# Antibody Fv substitutions against a DUF493 domain-containing protein from Deferribacterales

Target (unprefixed residues): MEYPARFTYKMMGDDTESFRDSVNAVFVMKEVLETQERKSSSGKYVSISVTVDVEDYRELRSIYEMISQIEGLKYHL

Starting Fv (H: heavy, L: light, each numbered sequentially): VH: EVKLEESGGGLVQPGGSMKLSCAASGFTVGNSFMDWVRQSPEKGLEWVAEIEPKAFGSAIHYAESVKGRFTVSRDDSKSSVYLQMNSLRAEDTGIYYCSGGSYSYWGQGTLVTVSA VL: QVVLTQSPGIMSASPGEKVTITCSASSSVDLLYWFQQKPGTSPKLWIYSASNLASGVPARFRGSGSGTSYSLTISRMEAEDAATYYCQQVLTPPYTFGGGTKLEIK

All structures and binding outcomes here are computed rather than measured.

## Round 1: H:Gly101 to Thr, H:Ser102 to Val, L:Asp30 to Glu

These substitutions yield a binder predicted to grip the target far less firmly than the incumbent, our starting design. In that design, H:Ser102 of CDR-H3 hydrogen bonds to Arg61 and rests against Tyr64, H:Gly101 skims the same helix, and L:Asp30 lies against Arg58. Valine gives up the hydroxyl, but the variant cannot be placed reliably and no single change can be blamed.

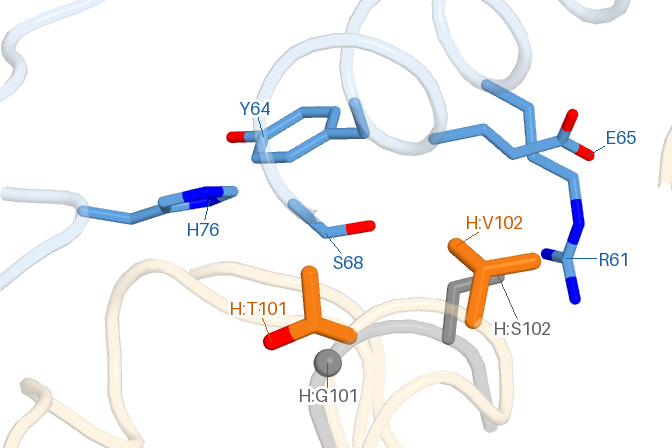
H:Ser102 to Val and H:Gly101 to Thr near Arg61, Tyr64 and Ser68, with old side chains gray, new ones orange and target residues blue. Dashes in these pictures mark polar contacts in a single prediction; the text goes by what most predictions agree on, which may be fewer bonds.

## Round 2: H:Phe33 to Tyr, H:Ser102 to Thr

On a quick pass, this pair seems to hurt predicted binding badly. H:Phe33, in CDR-H1, sits against Arg61 and Tyr64, the residues H:Ser102 also touches. Each substitution adds a little bulk, so crowding is plausible, though no dependable bound structure emerges to confirm it.

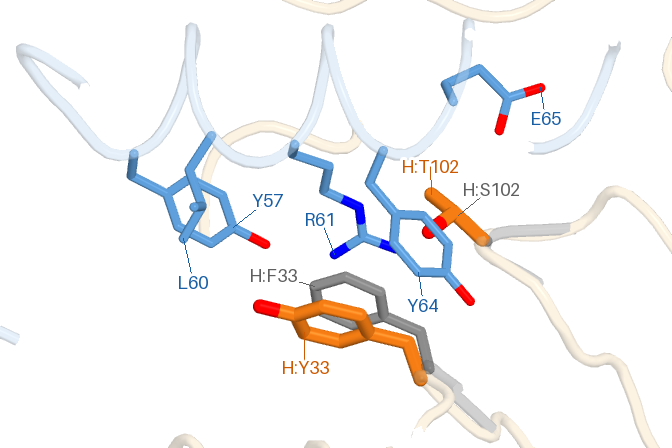
H:Phe33 to Tyr and H:Ser102 to Thr, overlaid on the earlier pose beside Arg61 and Tyr64.

## Round 3: H:Ser32 to Tyr

In our computational screen, this substitution is predicted to weaken binding. The CDR-H1 serine only brushes Tyr64. A large ring may be hard to accommodate in this version of the interface, but the variant's position is too uncertain to tell.

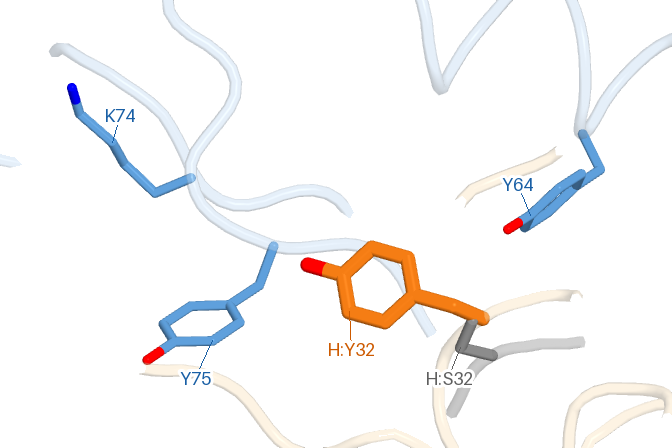
H:Ser32 to Tyr near Tyr64, Lys74 and Tyr75.

## Round 4: H:Ser102 to Pro, L:Asn52 to Lys, L:Val90 to Leu

The resulting binder has a much weaker modelled grip than the incumbent. Proline removes the hydroxyl that bonds to Arg61 and constrains the CDR-H3 backbone. Leucine enlarges L:Val90, another neighbor of Arg61, while L:Asn52 has no consistent contact to lose. The new complex is too uncertain to separate these effects.

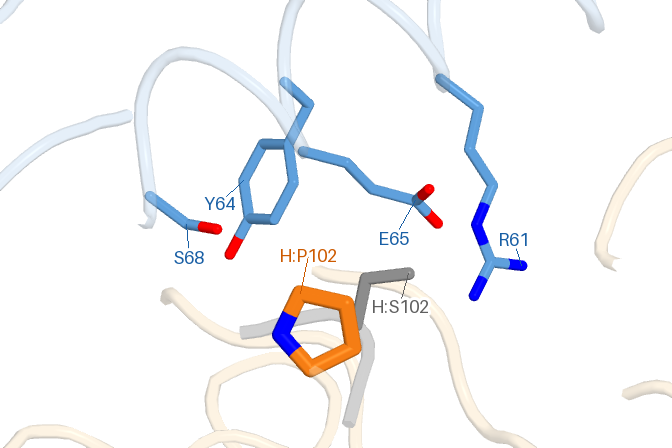
H:Ser102 to Pro beside Arg61, Tyr64 and Glu65.

## Round 5: H:Ser102 to Pro, L:Leu31 to Phe

At first look, this combination seems very damaging to predicted binding. L:Leu31, in CDR-L1, fits against Tyr57, Arg58 and Arg61, where a rigid ring may be awkward. Again no reliable placement emerges. Proline is a suspect in both this round and the previous one, but neither isolates it, and the starting design stays.

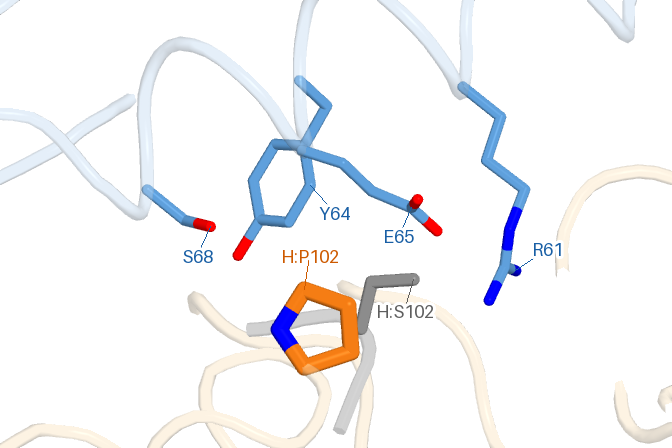
H:Ser102 to Pro with Arg61, Tyr64, Glu65 and Ser68.

## Round 6: H:Phe56 to Val, H:Ser102 to Val, L:Leu91 to Asp

Our screen predicts much stronger binding, and this trio becomes the incumbent. In CDR-H2, H:Val56 keeps the phenylalanine's contacts with Phe7 and Leu60 and adds Tyr64. H:Val102 trades the serine's hydrogen bond and Tyr64 contact for packing against Arg61 and Glu65. In CDR-L3, a leucine that hardly reaches Arg58 gives way to an aspartate that forms a salt bridge with it.

Elsewhere, H:Phe33 gains Tyr57 and Leu60 and H:Glu52 hydrogen bonds to Tyr57, while L:Leu31 and L:Val90 stop packing against Arg61. The smaller residue at H:56 may let the heavy chain settle closer, but the credit belongs to the set. H:Val102 also appears in round 1, so its company evidently matters.

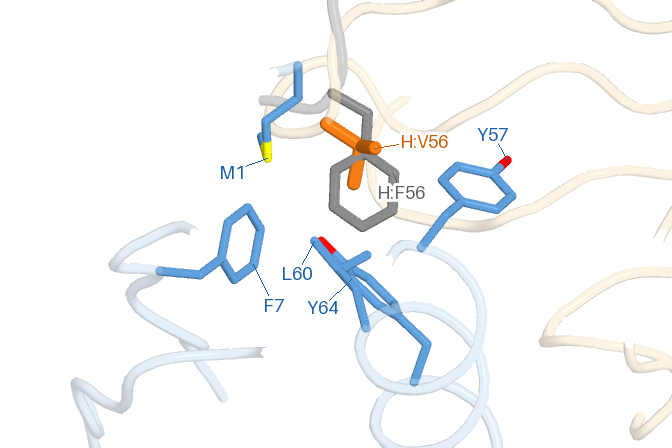
H:Phe56 to Val among Phe7, Leu60 and Tyr64.

## Round 7: H:Asp35 to Gln, H:Val56 to Leu

This pair yields a binder expected to hold the target far more loosely than the incumbent. H:Leu56 reaches Met1 but loses Tyr64. H:Gln35 removes a negative charge near Arg61 and makes no lasting contact. H:Phe33 also leaves Leu60, and H:Val102 and H:Tyr103 lose their hold on Arg61. Either substitution could be unsettling the center.

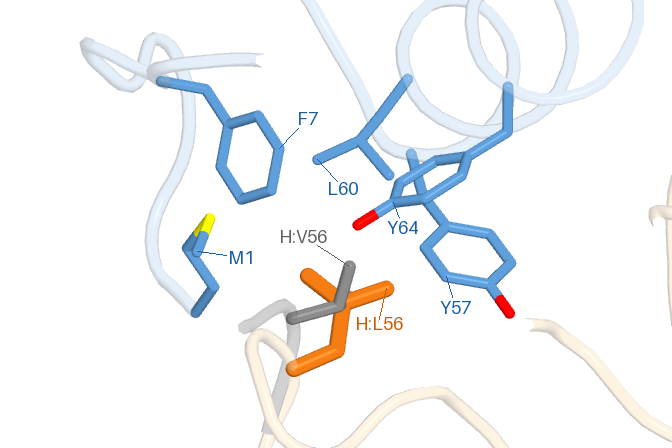
H:Val56 to Leu near Met1, Phe7, Leu60 and Tyr64.

## Round 8: H:Glu50 to Leu, H:Pro53 to Ala, H:Tyr105 to Phe

A quick pass suggests a steep drop in predicted binding. Leucine removes the salt bridge between H:Glu50 and Arg61, and a new one from H:Asp35 apparently cannot offset the combined changes. H:Phe105 lacks the hydroxyl that bonds to the Ser68 backbone and lies against Tyr75 instead. H:Ala53 keeps the proline's Tyr64 contact. The lost polar partners are likely causes, though neither is tested alone.

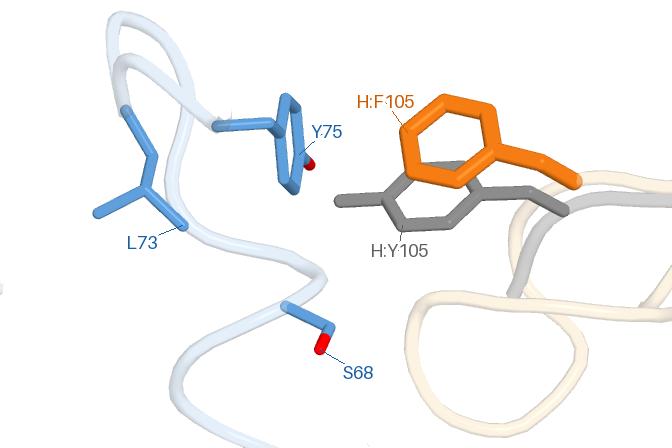
H:Tyr105 to Phe near Ser68, Leu73 and Tyr75.

## Round 9: L:Asp30 to Glu

The computation leaves binding about unchanged, so aspartate stays. Both acids lie against Arg58 and form a salt bridge with it. The flexible arginine can presumably accommodate the extra methylene.

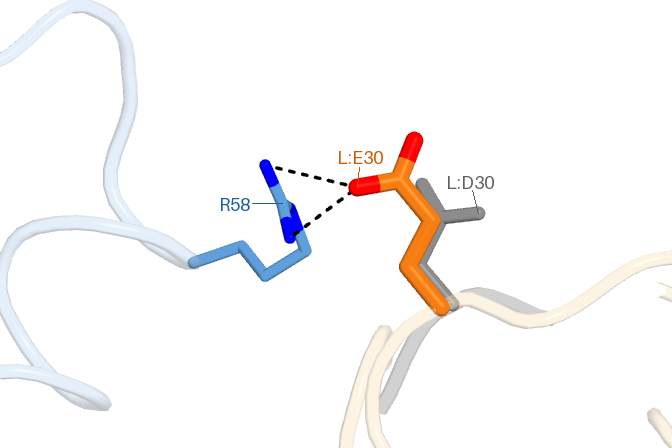
L:Asp30 to Glu beside Arg58.

## Round 10: H:Phe33 to Glu, L:Tyr33 to Asp

Together these give a far weaker predicted grip than the incumbent's, with no trustworthy bound arrangement. H:Phe33 nestles among Tyr57, Leu60, Arg61 and Tyr64, and L:Tyr33 rests against Glu65. The substitutions would put one acid in a largely hydrophobic patch and another beside a negative charge, both plausible penalties.

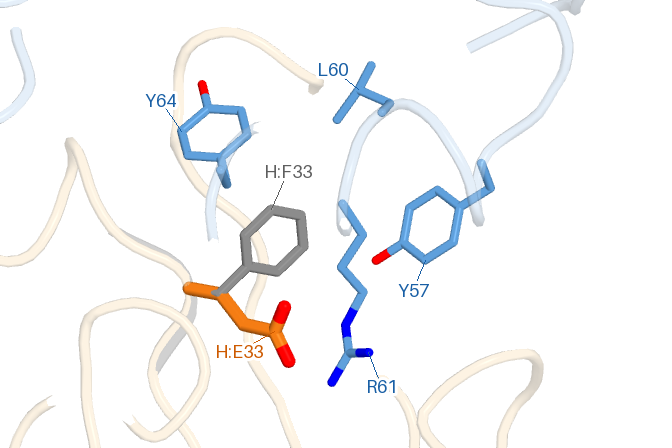
H:Phe33 to Glu, overlaid on the earlier pose among Tyr57, Leu60, Arg61 and Tyr64.

## Round 11: H:Val56 to Met

On a first pass, methionine seems to hurt modelled binding severely. It keeps Phe7, Leu60 and Tyr64 and even adds Tyr57, but H:Phe33 loses Leu60 and H:Tyr105 loses its bond to the Ser68 backbone. The leucine variant also separates H:Phe33 from Leu60, which suggests that longer side chains here keep their neighbors from seating properly.

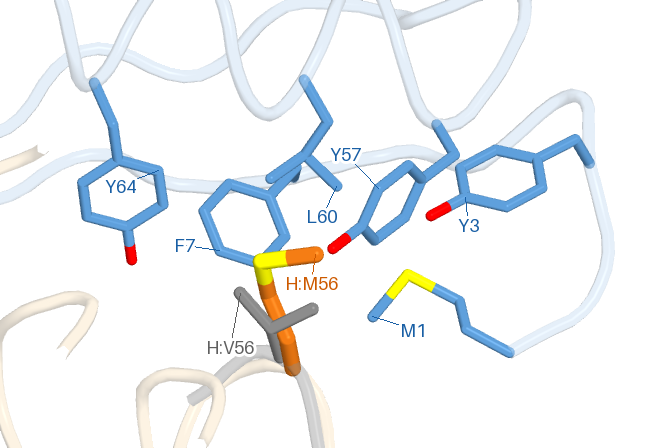
H:Val56 to Met among Phe7, Tyr57, Leu60 and Tyr64.

## Round 12: H:Phe33 to Trp

In the screen, tryptophan is predicted to weaken binding sharply. It retains the phenylalanine's partners and adds a hydrogen bond to Tyr57. Although H:Glu50 and L:Tyr95 also gain hydrogen bonds, H:Val56 loses Tyr64, and H:Val102 and H:Tyr103 lose Arg61. The larger ring probably makes room at its neighbors' expense.

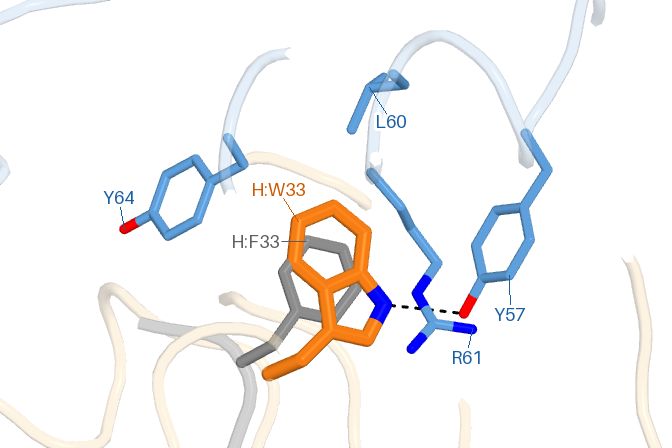
H:Phe33 to Trp among Tyr57, Leu60, Arg61 and Tyr64.

## Round 13: H:Gly101 to Thr, L:Val90 to Thr

These yield a binder predicted to grip more firmly than the incumbent, which it replaces. H:Gly101 offers only a backbone hydrogen bond to Ser68, whereas threonine lays a side chain against Ser68 and His76. L:Thr90 loses the valine's backbone bond to Arg61 and only grazes the target.

Meanwhile H:Asp35 forms a salt bridge with Arg61, H:Glu50 bonds to Tyr57, and H:Ser104 bonds to Ser68 as H:Tyr105 releases its backbone. Filling space beside the helix may help, but neither threonine is isolated, and H:Thr101 is also part of the rejected round 1 set.

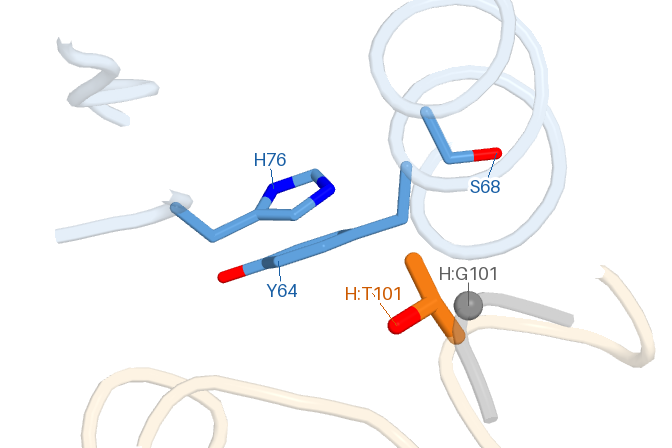
H:Gly101 to Thr near Tyr64, Ser68 and His76.

## Round 14: H:Ser32 to Tyr

A quick look says this helps predicted binding, and it is carried forward. The serine has no stable contact, while tyrosine lies against His76 and hydrogen bonds to its backbone, anchoring CDR-H1 to a target strand. H:Thr101 shifts its packing from Ser68 to Tyr64, and the CDR-H3 backbone gains bonds to Ser68 and Glu65, although H:Ser104 loses Ser68 and L:Tyr48 loses Glu65.

The same substitution weakens predicted binding in round 3. The intervening changes presumably position the loop so that the ring can be useful.

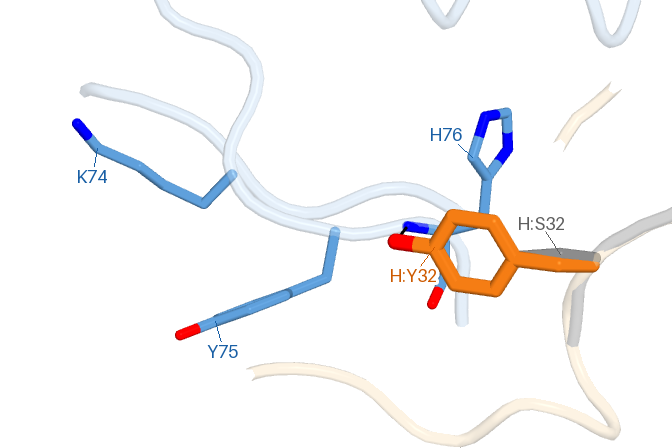
H:Ser32 to Tyr beside Lys74, Tyr75 and His76.

## Round 15: H:Phe33 to Trp

Our screen predicts much weaker binding on this background too. Tryptophan again bonds to Tyr57, and H:Glu50 and H:His61 gain packing there. However, packing is lost between H:Asn31 and His76, H:Glu50 and Arg61, and H:Thr101 and Tyr64. Both tryptophan rounds point to a site better sized for phenylalanine.

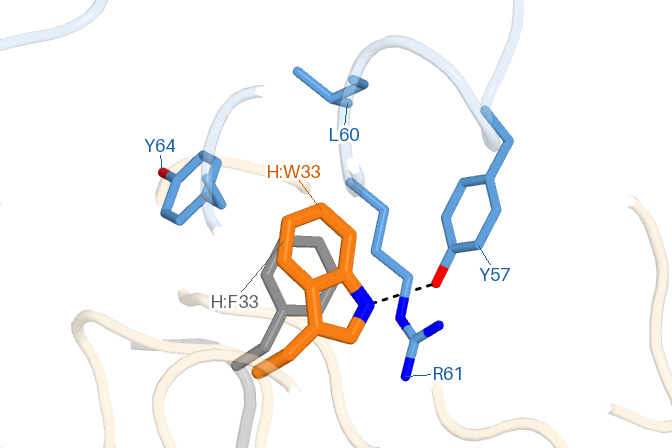
H:Phe33 to Trp with Tyr57, Leu60, Arg61 and Tyr64.

## Round 16: L:Asp91 to Asn

This yields a binder expected to grip about as firmly as the incumbent, which stays. Asparagine still lies against Arg58 but cannot form the salt bridge. H:Glu52 also loses its Tyr57 bond, and L:Asp30 its packing against Arg58. The charge at L:91 looks dispensable, perhaps because L:Asp30 still supplies an acid nearby.

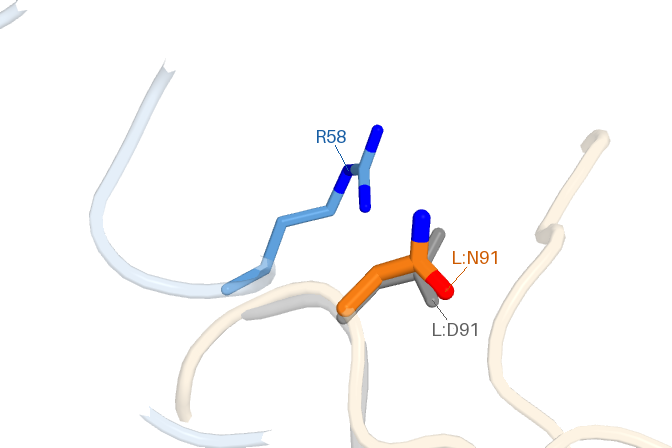
L:Asp91 to Asn beside Arg58.

## Round 17: H:Asn31 to Thr, H:Thr101 to Arg, L:Tyr48 to His

On a quick pass, these seem to cost a great deal of predicted binding. H:Thr31 gives up the asparagine's bond to the His76 backbone and its snug contact with His76 and Leu77. H:Arg101 engages Ser68 but leaves Tyr64 and His76. In the framework, L:His48 keeps Gln69 and loses Met66. The H:Tyr32 bond to His76 and the H:Asp35 salt bridge disappear too, so the damage appears widely spread.

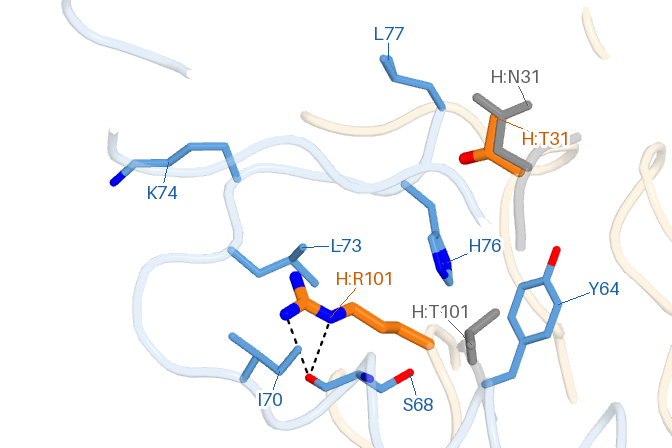
H:Thr101 to Arg and H:Asn31 to Thr near Tyr64, Ser68, His76 and Leu77.

## Round 18: L:Ser55 to Val

The screen predicts essentially unchanged binding, so serine stays. This CDR-L2 residue bonds to Gln69 through its backbone, which valine preserves. Valine adds contact with Gln69 and Glu71, and L:Leu45 also reaches Gln69, but hydrophobic contact at this polar edge apparently earns little.

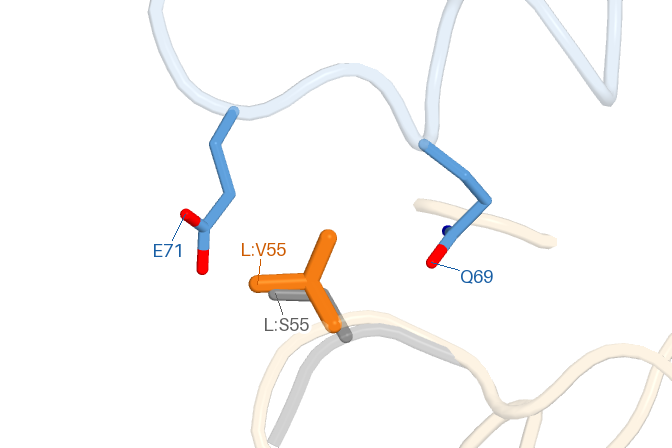
L:Ser55 to Val near Gln69 and Glu71.

## The final design and what the target favors

The best design comes from round 14, with a confidently modelled interface and far stronger predicted binding than the start. It carries H:Ser32 to Tyr, H:Phe56 to Val, H:Gly101 to Thr, H:Ser102 to Val, L:Val90 to Thr and L:Leu91 to Asp.

Final sequence: VH: EVKLEESGGGLVQPGGSMKLSCAASGFTVGNYFMDWVRQSPEKGLEWVAEIEPKAVGSAIHYAESVKGRFTVSRDDSKSSVYLQMNSLRAEDTGIYYCSGTVYSYWGQGTLVTVSA VL: QVVLTQSPGIMSASPGEKVTITCSASSSVDLLYWFQQKPGTSPKLWIYSASNLASGVPARFRGSGSGTSYSLTISRMEAEDAATYYCQQTDTPPYTFGGGTKLEIK

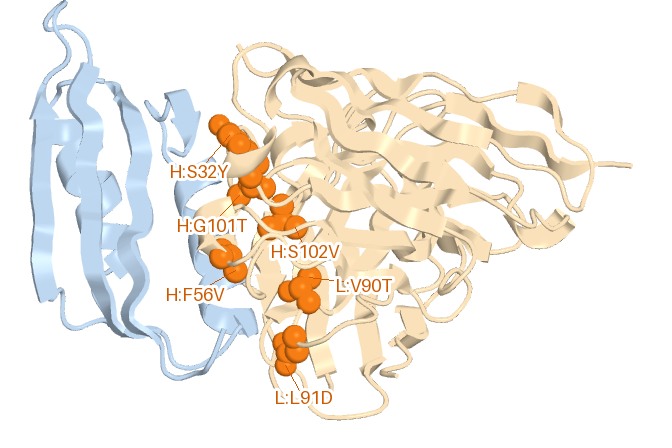
The final complex, with the target pale blue, the binder pale orange and side chains that differ from the start shown as orange spheres.

The predictions favor a close fit along the target helix from Tyr57 to Gln69. Its hydrophobic face, Tyr57, Leu60 and Tyr64 together with nearby Phe7, suits phenylalanine at H:33 and compact valine at H:56. Arg61 is best served by the acids H:Glu50 and H:Asp35, a hydrogen bond from H:Tyr103 and packing from H:Val102. Arg58 accepts either acid at L:30, and aspartate or asparagine at L:91.

On the neighboring strand, the models favor hydrogen bonds to the His76 backbone from H:Asn31 and H:Tyr32, with a small threonine at H:101 between His76 and Tyr64. The tyrosine pays off only on the later background, so a rejected substitution can be worth retesting. L:Tyr48 covers Met66 and Gln69, while L:55 tolerates serine or valine.

The predictions argue against tryptophan at H:33 and methionine at H:56, even though both add contacts. With less certainty, since these come only in combinations, they also disfavor tyrosine or glutamate at H:33, leucine at H:56, arginine at H:101, proline at H:102, an acid facing Glu65, and removing the acids around Arg61.